# Fitting a nanobody to a MoaD/ThiS family protein

The nanobody in this study covered a patch formed by a helix, neighboring strands and adjoining loops on a MoaD/ThiS family protein from Myxococcia. The patch combined nonpolar side chains, a few charged ones and accessible backbone. All structures and outcomes were computed rather than measured, with each change judged from the predicted interface.

Target sequence: MCWQTWRTILKVKASFFGPIKRPWPEQSRQLEVGEGCTVEQLLSGLGYSPQDMRRVAVVRNGKRASLGTGLEEGDDLRFVLLAGGG

Starting nanobody: QVQLQESGGGLVQPGGSLRLSCAASGTILRIGKTGWYRQAPGKERELVASITPFGDIKYAESVEGRFTISRDNVKNTLYLQMNSLKPEDTAMYYCRDFFTGSWGQGTQVTVSS

In silico complex, binder last:
Amino acid sequence: MCWQTWRTILKVKASFFGPIKRPWPEQSRQLEVGEGCTVEQLLSGLGYSPQDMRRVAVVRNGKRASLGTGLEEGDDLRFVLLAGGG
Amino acid sequence: QVQLQESGGGLVQPGGSLRLSCAASGTILRIGKTGWYRQAPGKERELVASITPFGDIKYAESVEGRFTISRDNVKNTLYLQMNSLKPEDTAMYYCRDFFTGSWGQGTQVTVSS
Repeated sequence: MCWQTWRTILKVKASFFGPIKRPWPEQSRQLEVGEGCTVEQLLSGLGYSPQDMRRVAVVRNGKRASLGTGLEEGDDLRFVLLAGGG
Repeated sequence: QVQLQESGGGLVQPGGSLRLSCAASGTILRIGKTGWYRQAPGKERELVASITPFGDIKYAESVEGRFTISRDNVKNTLYLQMNSLKPEDTAMYYCRDFFTGSWGQGTQVTVSS
């Protein structure tokens, strides 16, 4: 899904903090994603369900971002579990 | 760039077993959701089994109880253990990495006496 375009591959860093489930044992990993990939598409490809995504906040380059945010080369993505402050 | 290579297919009698392997290469690890699909002649490619890095597993109803998907993250290898094989399982089997959208070239499984 993230790699539907073959023209441009972006490198982003993804880090998971707190009691959030992680797709790998280390806290951070560099990923290659296709141009036009969103935060939601990245998480879906890693195996997060829509339910999982509703409990996750993303901080992109130090600023809170939405799931619909488009990724760019060099992005630093930090994922944290939303506390139950509903 | 991720490359996927299936192996382990072949000709087997009904009731037999096969273990399919999908080796993955590249600098981006296949740590995301992965799965097995199959395509019988004249049919569309269908999901057989999928597994996430979190251990969430899904099977097609037609194979549940007979097939087991597993994954070795150290070896970057996805497996499909196929037991109690039936003629209806005859198909080209493909592994898929959902993160990259990549497909392997397929391995043929033929169940016939």

Numbering runs sequentially along each chain and follows no antibody scheme. At the start, all three binder loops touched the target. In CDR1, Ile28 met target Glu32, Leu29 and Ile31 met target Arg29, and Lys33 formed a backbone hydrogen bond with target Gly45. CDR2 lay against the target's loops, while CDR3 reached its helix and an adjacent strand.

## Round 1: I31F/T52D

I31F/T52D was strongly disfavored by the calculation, and the starting design remained the running best. Binder Ile31 had rested against target Trp24 and Arg29, and binder Thr52 against target Gly47. The variant could not be placed reliably. A bulkier ring or a partly buried carboxylate could have been responsible, but the pairing left them unseparated.

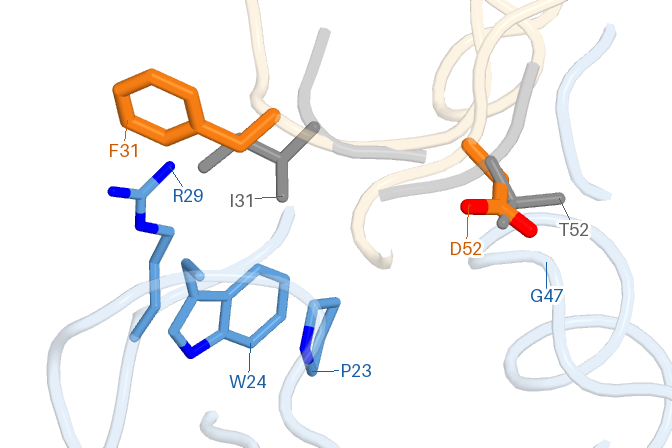
I31F/T52D near target Pro23, Trp24, Arg29 and Gly47, with old side chains in gray, new ones in orange and target residues in blue. Throughout, dashed lines are the polar contacts of just the one model drawn; the description keeps to bonds found in a majority of the models.

## Round 2: F99L/G101S

F99L/G101S was predicted to stabilize the complex and became the running best. Binder Phe99 had contacted target Leu31, Val33, Leu42, Gly45 and Leu46. In a shifted pose, Leu99 kept Gly45 and Leu46 and formed a backbone hydrogen bond with target Gly34. Binder Gly101 had grazed target Met1, whereas Ser101 had no lasting partner.

Binder Thr100 also moved from target Trp3 to Ile9 and Val33, and binder Ile28 left target Glu32. The smaller, still nonpolar leucine may have let CDR3 settle closer to the strand, although neither change was tested alone.

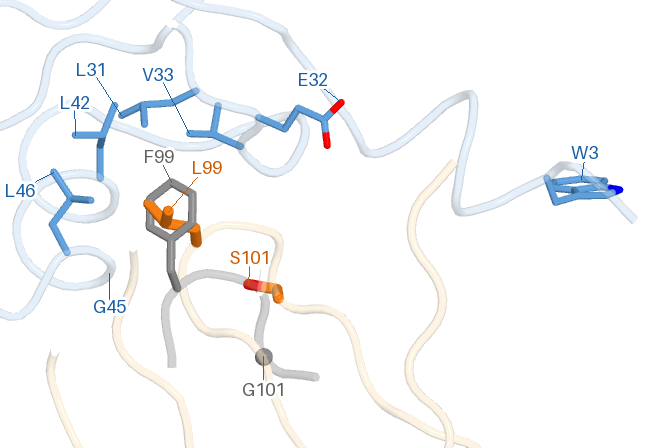
F99L/G101S with target Leu31, Val33, Leu42, Gly45 and Leu46.

## Round 3: I31Y/L99Y

The calculation strongly disfavored I31Y/L99Y, which was discarded. In the running best, binder Ile31 touched target Arg29, and binder Leu99 engaged target Gly34, Gly45 and Leu46. No dependable pose emerged with the tyrosines. Each added a broad ring and a hydroxyl, which may have fitted poorly where aliphatic side chains had been.

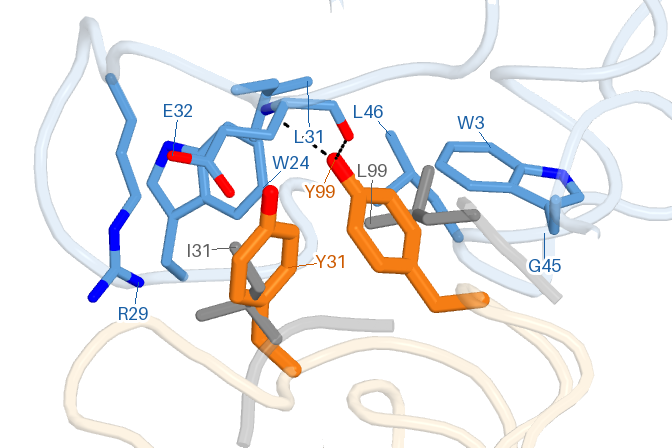
I31Y/L99Y among target Trp24, Arg29, Leu31, Gly45 and Leu46.

## Round 4: I31F/L99Y

I31F/L99Y was predicted to destabilize the complex greatly relative to the running best. The same contacts were at stake as in round 3, and the binder's placement was again uncertain. Omitting the hydroxyl at binder position 31 brought no rescue, leaving ring bulk there, Tyr99 or both as possible causes.

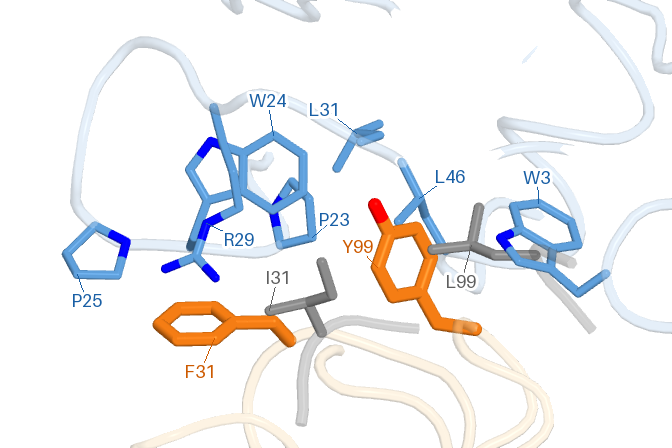
I31F/L99Y beside target Trp24, Arg29, Leu31 and Leu46.

## Round 5: G32T/L99D

G32T/L99D was heavily disfavored and set aside. Binder Gly32 had brushed target Gly45 and Leu46, the residues against which binder Leu99 lay. The variant had no trustworthy pose. Aspartate is costly to remove from water without a polar partner, and threonine may have crowded a place where glycine needed little room.

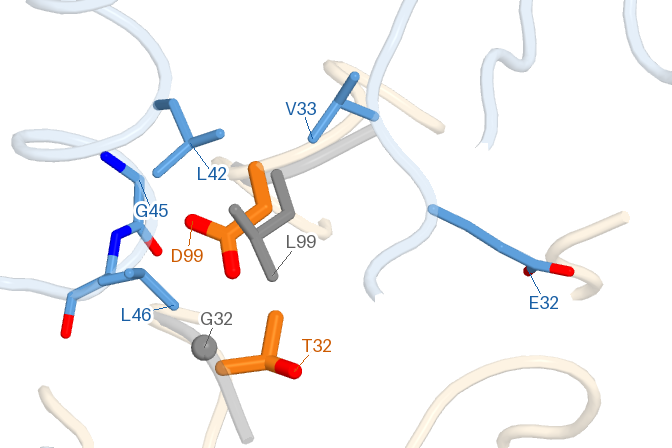
G32T/L99D laid onto the earlier design's pose, with target Val33, Leu42, Gly45 and Leu46.

## Round 6: I28T/R30S

The calculation favored I28T/R30S, and both changes were carried forward. Neither binder position held a steady target contact before or afterward, yet the pose shifted. Binder Ile31 gained a backbone hydrogen bond to target Trp24. Binder Leu99 gained target Leu31 but lost its Gly45 contact and Gly34 hydrogen bond, while binder Pro53 left target Leu46. The benefit was probably indirect, with smaller polar side chains perhaps letting CDR1 sit differently.

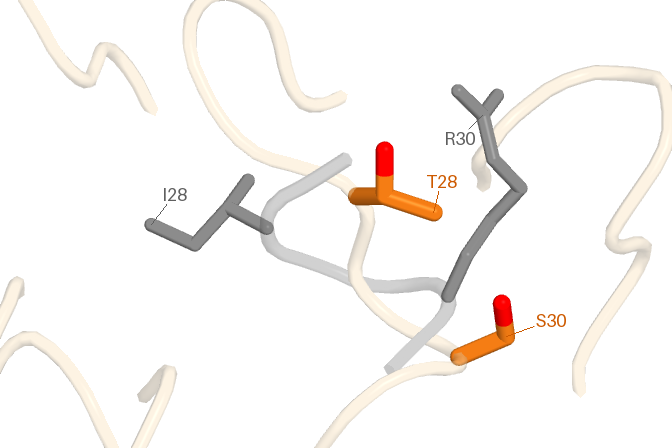
I28T/R30S with the old binder laid onto the new pose and no target residue close enough to draw.

## Round 7: L99Q

L99Q was predicted to destabilize the complex severely, so leucine stayed. Binder Leu99 had nestled among target Leu31, Val33 and Leu46, and with glutamine no reliable arrangement was found. Because this change came alone, it tied the effect to position 99. Glutamine is roughly leucine's size but ends in a polar amide, suggesting that this target patch called for a hydrophobic partner.

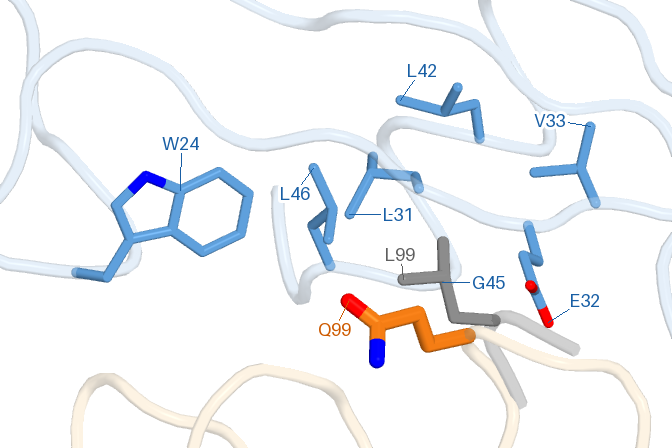
L99Q with target Leu31, Val33, Leu42 and Leu46.

## Round 8: G32D/F98S

G32D/F98S was strongly disfavored against the running best. Binder Gly32 had lightly touched target Gly45 and Leu46, and binder Phe98 had leaned on target Trp3. The new pose was too uncertain to read. A charge beside the helix or the loss of an aromatic contact could each explain the result.

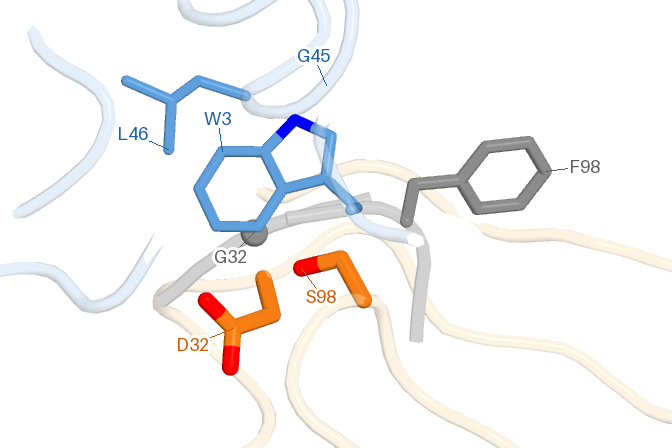
G32D/F98S near target Trp3, Gly45 and Leu46.

## Round 9: K58D

K58D was favored by the calculation and joined the running best. Neither lysine nor aspartate at this CDR2 position contacted the target consistently, although binder Leu99 regained target Gly45. Reversing the charge may have suited target Lys21 and Arg22 at a distance, but the contacts themselves did not explain the gain.

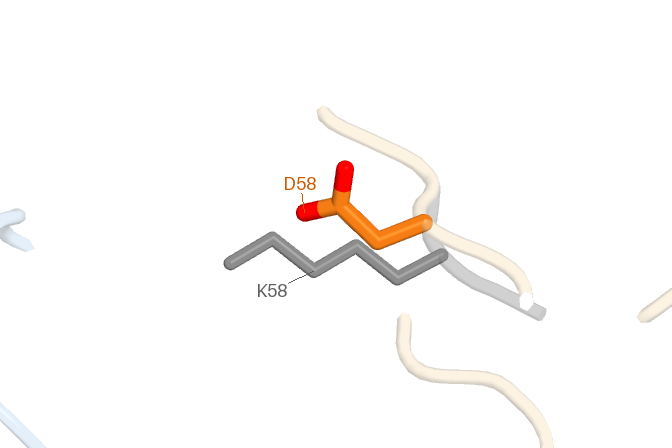
K58D, with no target residue near enough to be shown.

## Round 10: P53W/F54Y

A large destabilization was predicted for P53W/F54Y, and it was dropped. Binder Pro53 had met target Pro23, while binder Phe54 had fitted against target Lys21, Arg22, Pro23, Gly47 and Tyr48. The variant lacked a credible pose. Replacing the compact, rigid proline may have distorted the CDR2 turn, or the added hydroxyl may have lacked room.

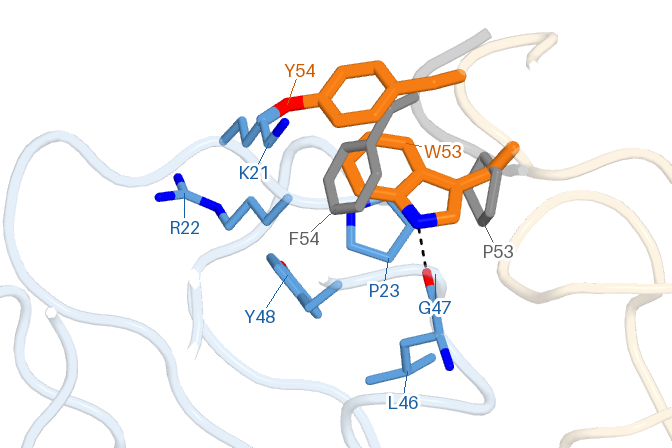
P53W/F54Y against target Lys21, Arg22, Pro23, Gly47 and Tyr48.

## Round 11: G26Y

The calculation strongly disfavored G26Y, so glycine was retained. Binder Gly26 had skimmed target Glu32, and tyrosine found no steady partner. Binder Gln1 gained target Trp6 and binder Pro53 gained target Leu46, but the hydrogen bond from binder Ile31 to target Trp24 disappeared. Glycine permits backbone angles that other residues resist, so its replacement may have reshaped CDR1.

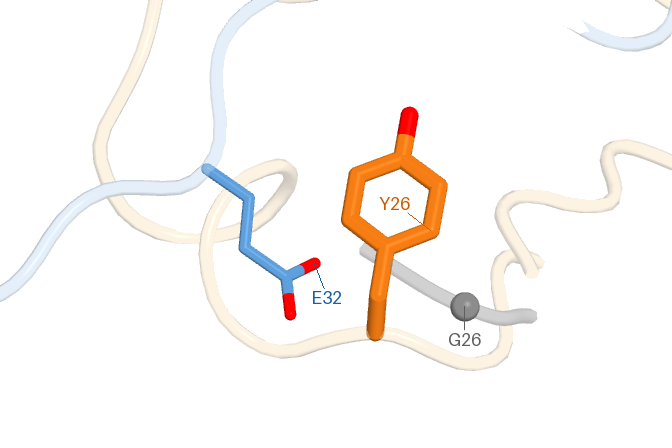
G26Y beside target Glu32.

## Round 12: S101V

S101V was essentially neutral in the calculation, and the running best kept serine. Binder Ser101 had only grazed target Arg7, whereas valine lay against it, and binder Leu99 recovered its backbone hydrogen bond with target Gly34. Additional contacts therefore did not necessarily bring greater predicted stability.

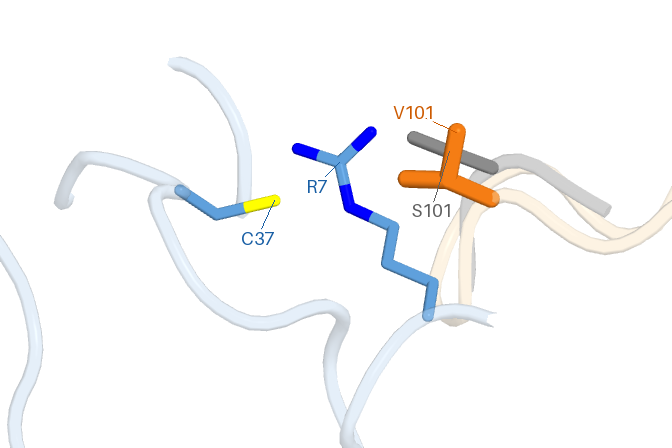
S101V with target Arg7 and Cys37.

## Round 13: T52Q/P53V

T52Q/P53V was predicted to destabilize the complex greatly and was not kept. Binder Thr52 and Pro53 had touched target Gly47 and Pro23, respectively, and their replacements yielded no convincing placement. Valine is far smaller than the tryptophan of round 10, so losing proline's constraint was a plausible shared cause, though both rounds included another change.

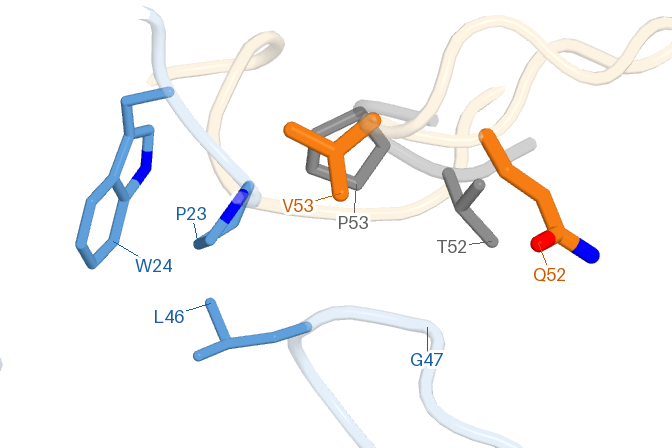
T52Q/P53V near target Pro23, Trp24, Leu46 and Gly47.

## Round 14: T52Y/F54L

T52Y/F54L was heavily disfavored, leaving the running best unchanged. Binder Thr52 had sat against target Gly47, and binder Phe54 had bridged the target loops bearing Pro23 and Tyr48. The variant's position was unresolved. Tyrosine may have crowded the site, while leucine, though nonpolar, may have lacked the flat surface needed to span those loops.

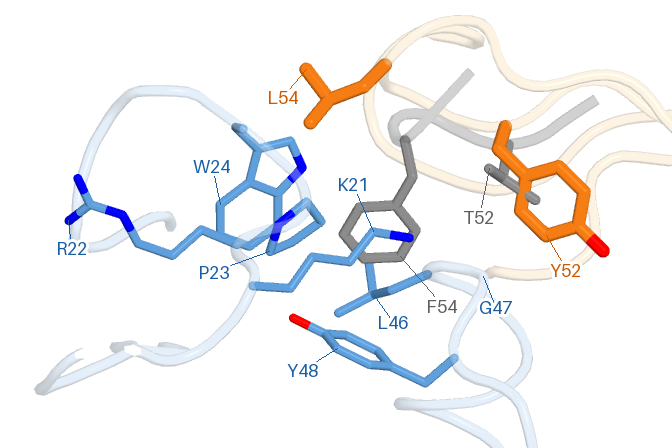
T52Y/F54L with target Lys21, Arg22, Pro23, Gly47 and Tyr48.

## Round 15: T52Q/S102W

The calculation disfavored T52Q/S102W by a wide margin, and neither change was kept. Binder Gln52 preserved threonine's contact with target Gly47. Binder Trp102 reached target Arg7, where serine had had no steady partner, and binder Pro53 gained target Leu46. These contacts did not account for the setback.

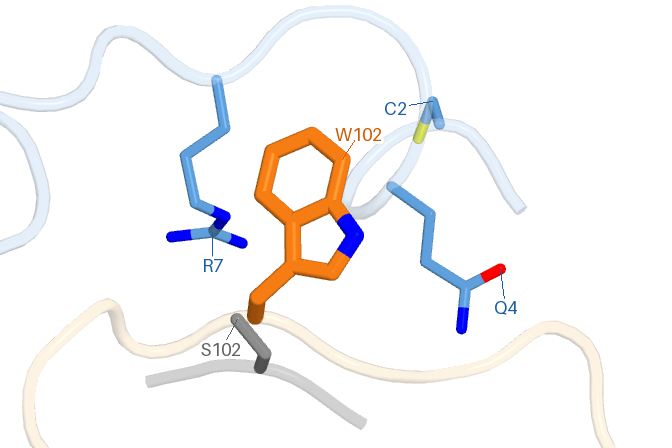
S102W near target Cys2, Gln4 and Arg7.

## Round 16: F98L/T100Y

F98L/T100Y was predicted to destabilize the complex, though less sharply than the previous pair, and was set aside. Binder position 98 only brushed target Gly45 with either side chain. Binder Thr100 had contacted target Ile9, whereas Tyr100 met target Glu32, and binder Pro53 again gained target Leu46. Trading a nonpolar neighbor for a charged one may have been costly, but F98L could also have contributed.

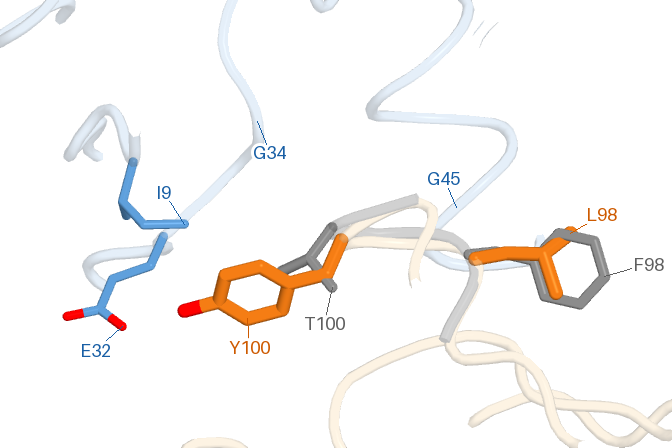
F98L/T100Y with target Ile9, Glu32, Gly34 and Gly45.

## Round 17: P53W/F54L

P53W/F54L was strongly disfavored relative to the running best. Binder Pro53 and Phe54 had both rested on target Pro23, with the phenyl ring also reaching target Gly47 and Tyr48. No reliable pose remained. As in round 10, tryptophan may have disrupted the turn, and a smaller neighbor did not compensate.

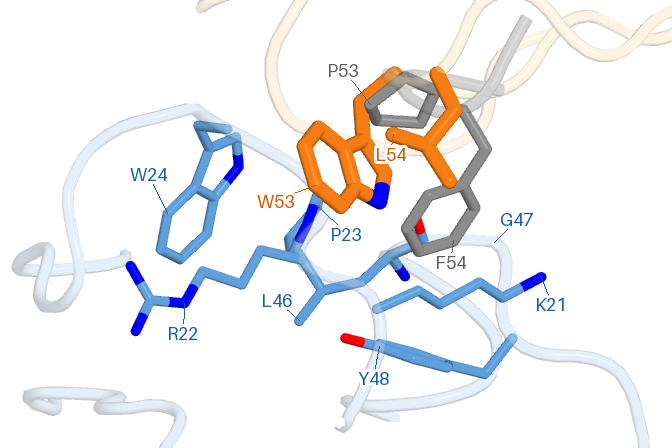
P53W/F54L laid onto the earlier design's pose, beside target Lys21, Arg22, Pro23 and Tyr48.

## Round 18: I31K/F54E

For I31K/F54E, the calculation predicted a large destabilization, and the pair was discarded. Binder Ile31 had contacted target Trp24 and Arg29, and binder Phe54 had spanned the target loops. The variant could not be positioned with confidence. Lysine may have been repelled by Arg29. Glutamate might seem suited to target Lys21 and Arg22, but it could not supply the ring's nonpolar surface.

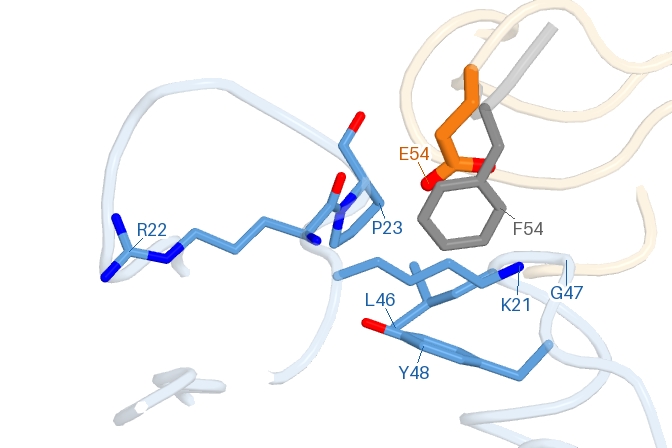
F54E laid onto the earlier design's pose, with target Lys21, Arg22, Pro23 and Tyr48.

## The final design and what the target wants

The overall best was the design from round 9, carrying I28T/R30S/K58D/F99L/G101S. The calculation strongly favored it over the start, and its interface was predicted with confidence.

Final nanobody: QVQLQESGGGLVQPGGSLRLSCAASGTTLSIGKTGWYRQAPGKERELVASITPFGDIDYAESVEGRFTISRDNVKNTLYLQMNSLKPEDTAMYYCRDFLTSSWGQGTQVTVSS

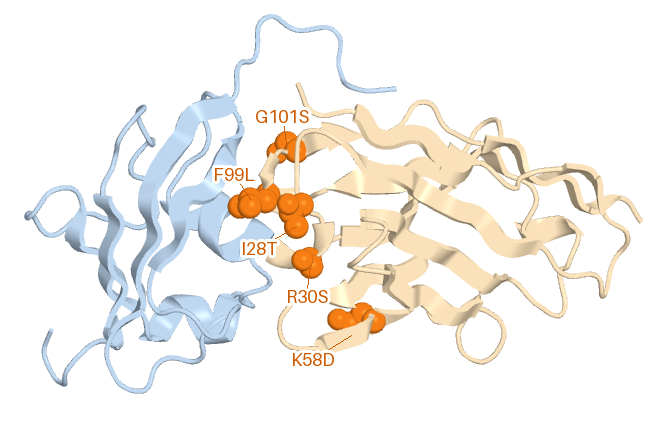
The whole final complex, with the target in pale blue, the binder in pale orange and side chains that differ from the start as orange spheres.

The predictions favored a hydrophobic side chain at binder position 99, where leucine met target Leu31, Val33, Gly45 and Leu46. Glutamine alone was strongly disfavored there, as were pairs containing aspartate or tyrosine. Nearby, binder Thr100 and framework Val2 covered target Ile9.

In CDR2, the favored arrangement was a small Thr52 against target Gly47, a rigid Pro53 against target Pro23 and an aromatic Phe54 between the target loops. In CDR1, it was an aliphatic Ile31 against target Trp24 and Arg29, with backbone hydrogen bonds from Ile31 to target Trp24 and from binder Lys33 to target Gly45. Every replacement at binder positions 31 and 52 to 54 was disfavored, but all came in pairs, so their individual requirements remained inferences.

Outside the direct contacts, the predictions favored small polar residues at binder positions 28 and 30, tested together, and aspartate at 58. They argued for keeping binder Gly26 and, less certainly, Gly32, and against adding bulk or charge at the central contacts. Larger side chains at the rim, even when they reached the target, brought no predicted gain.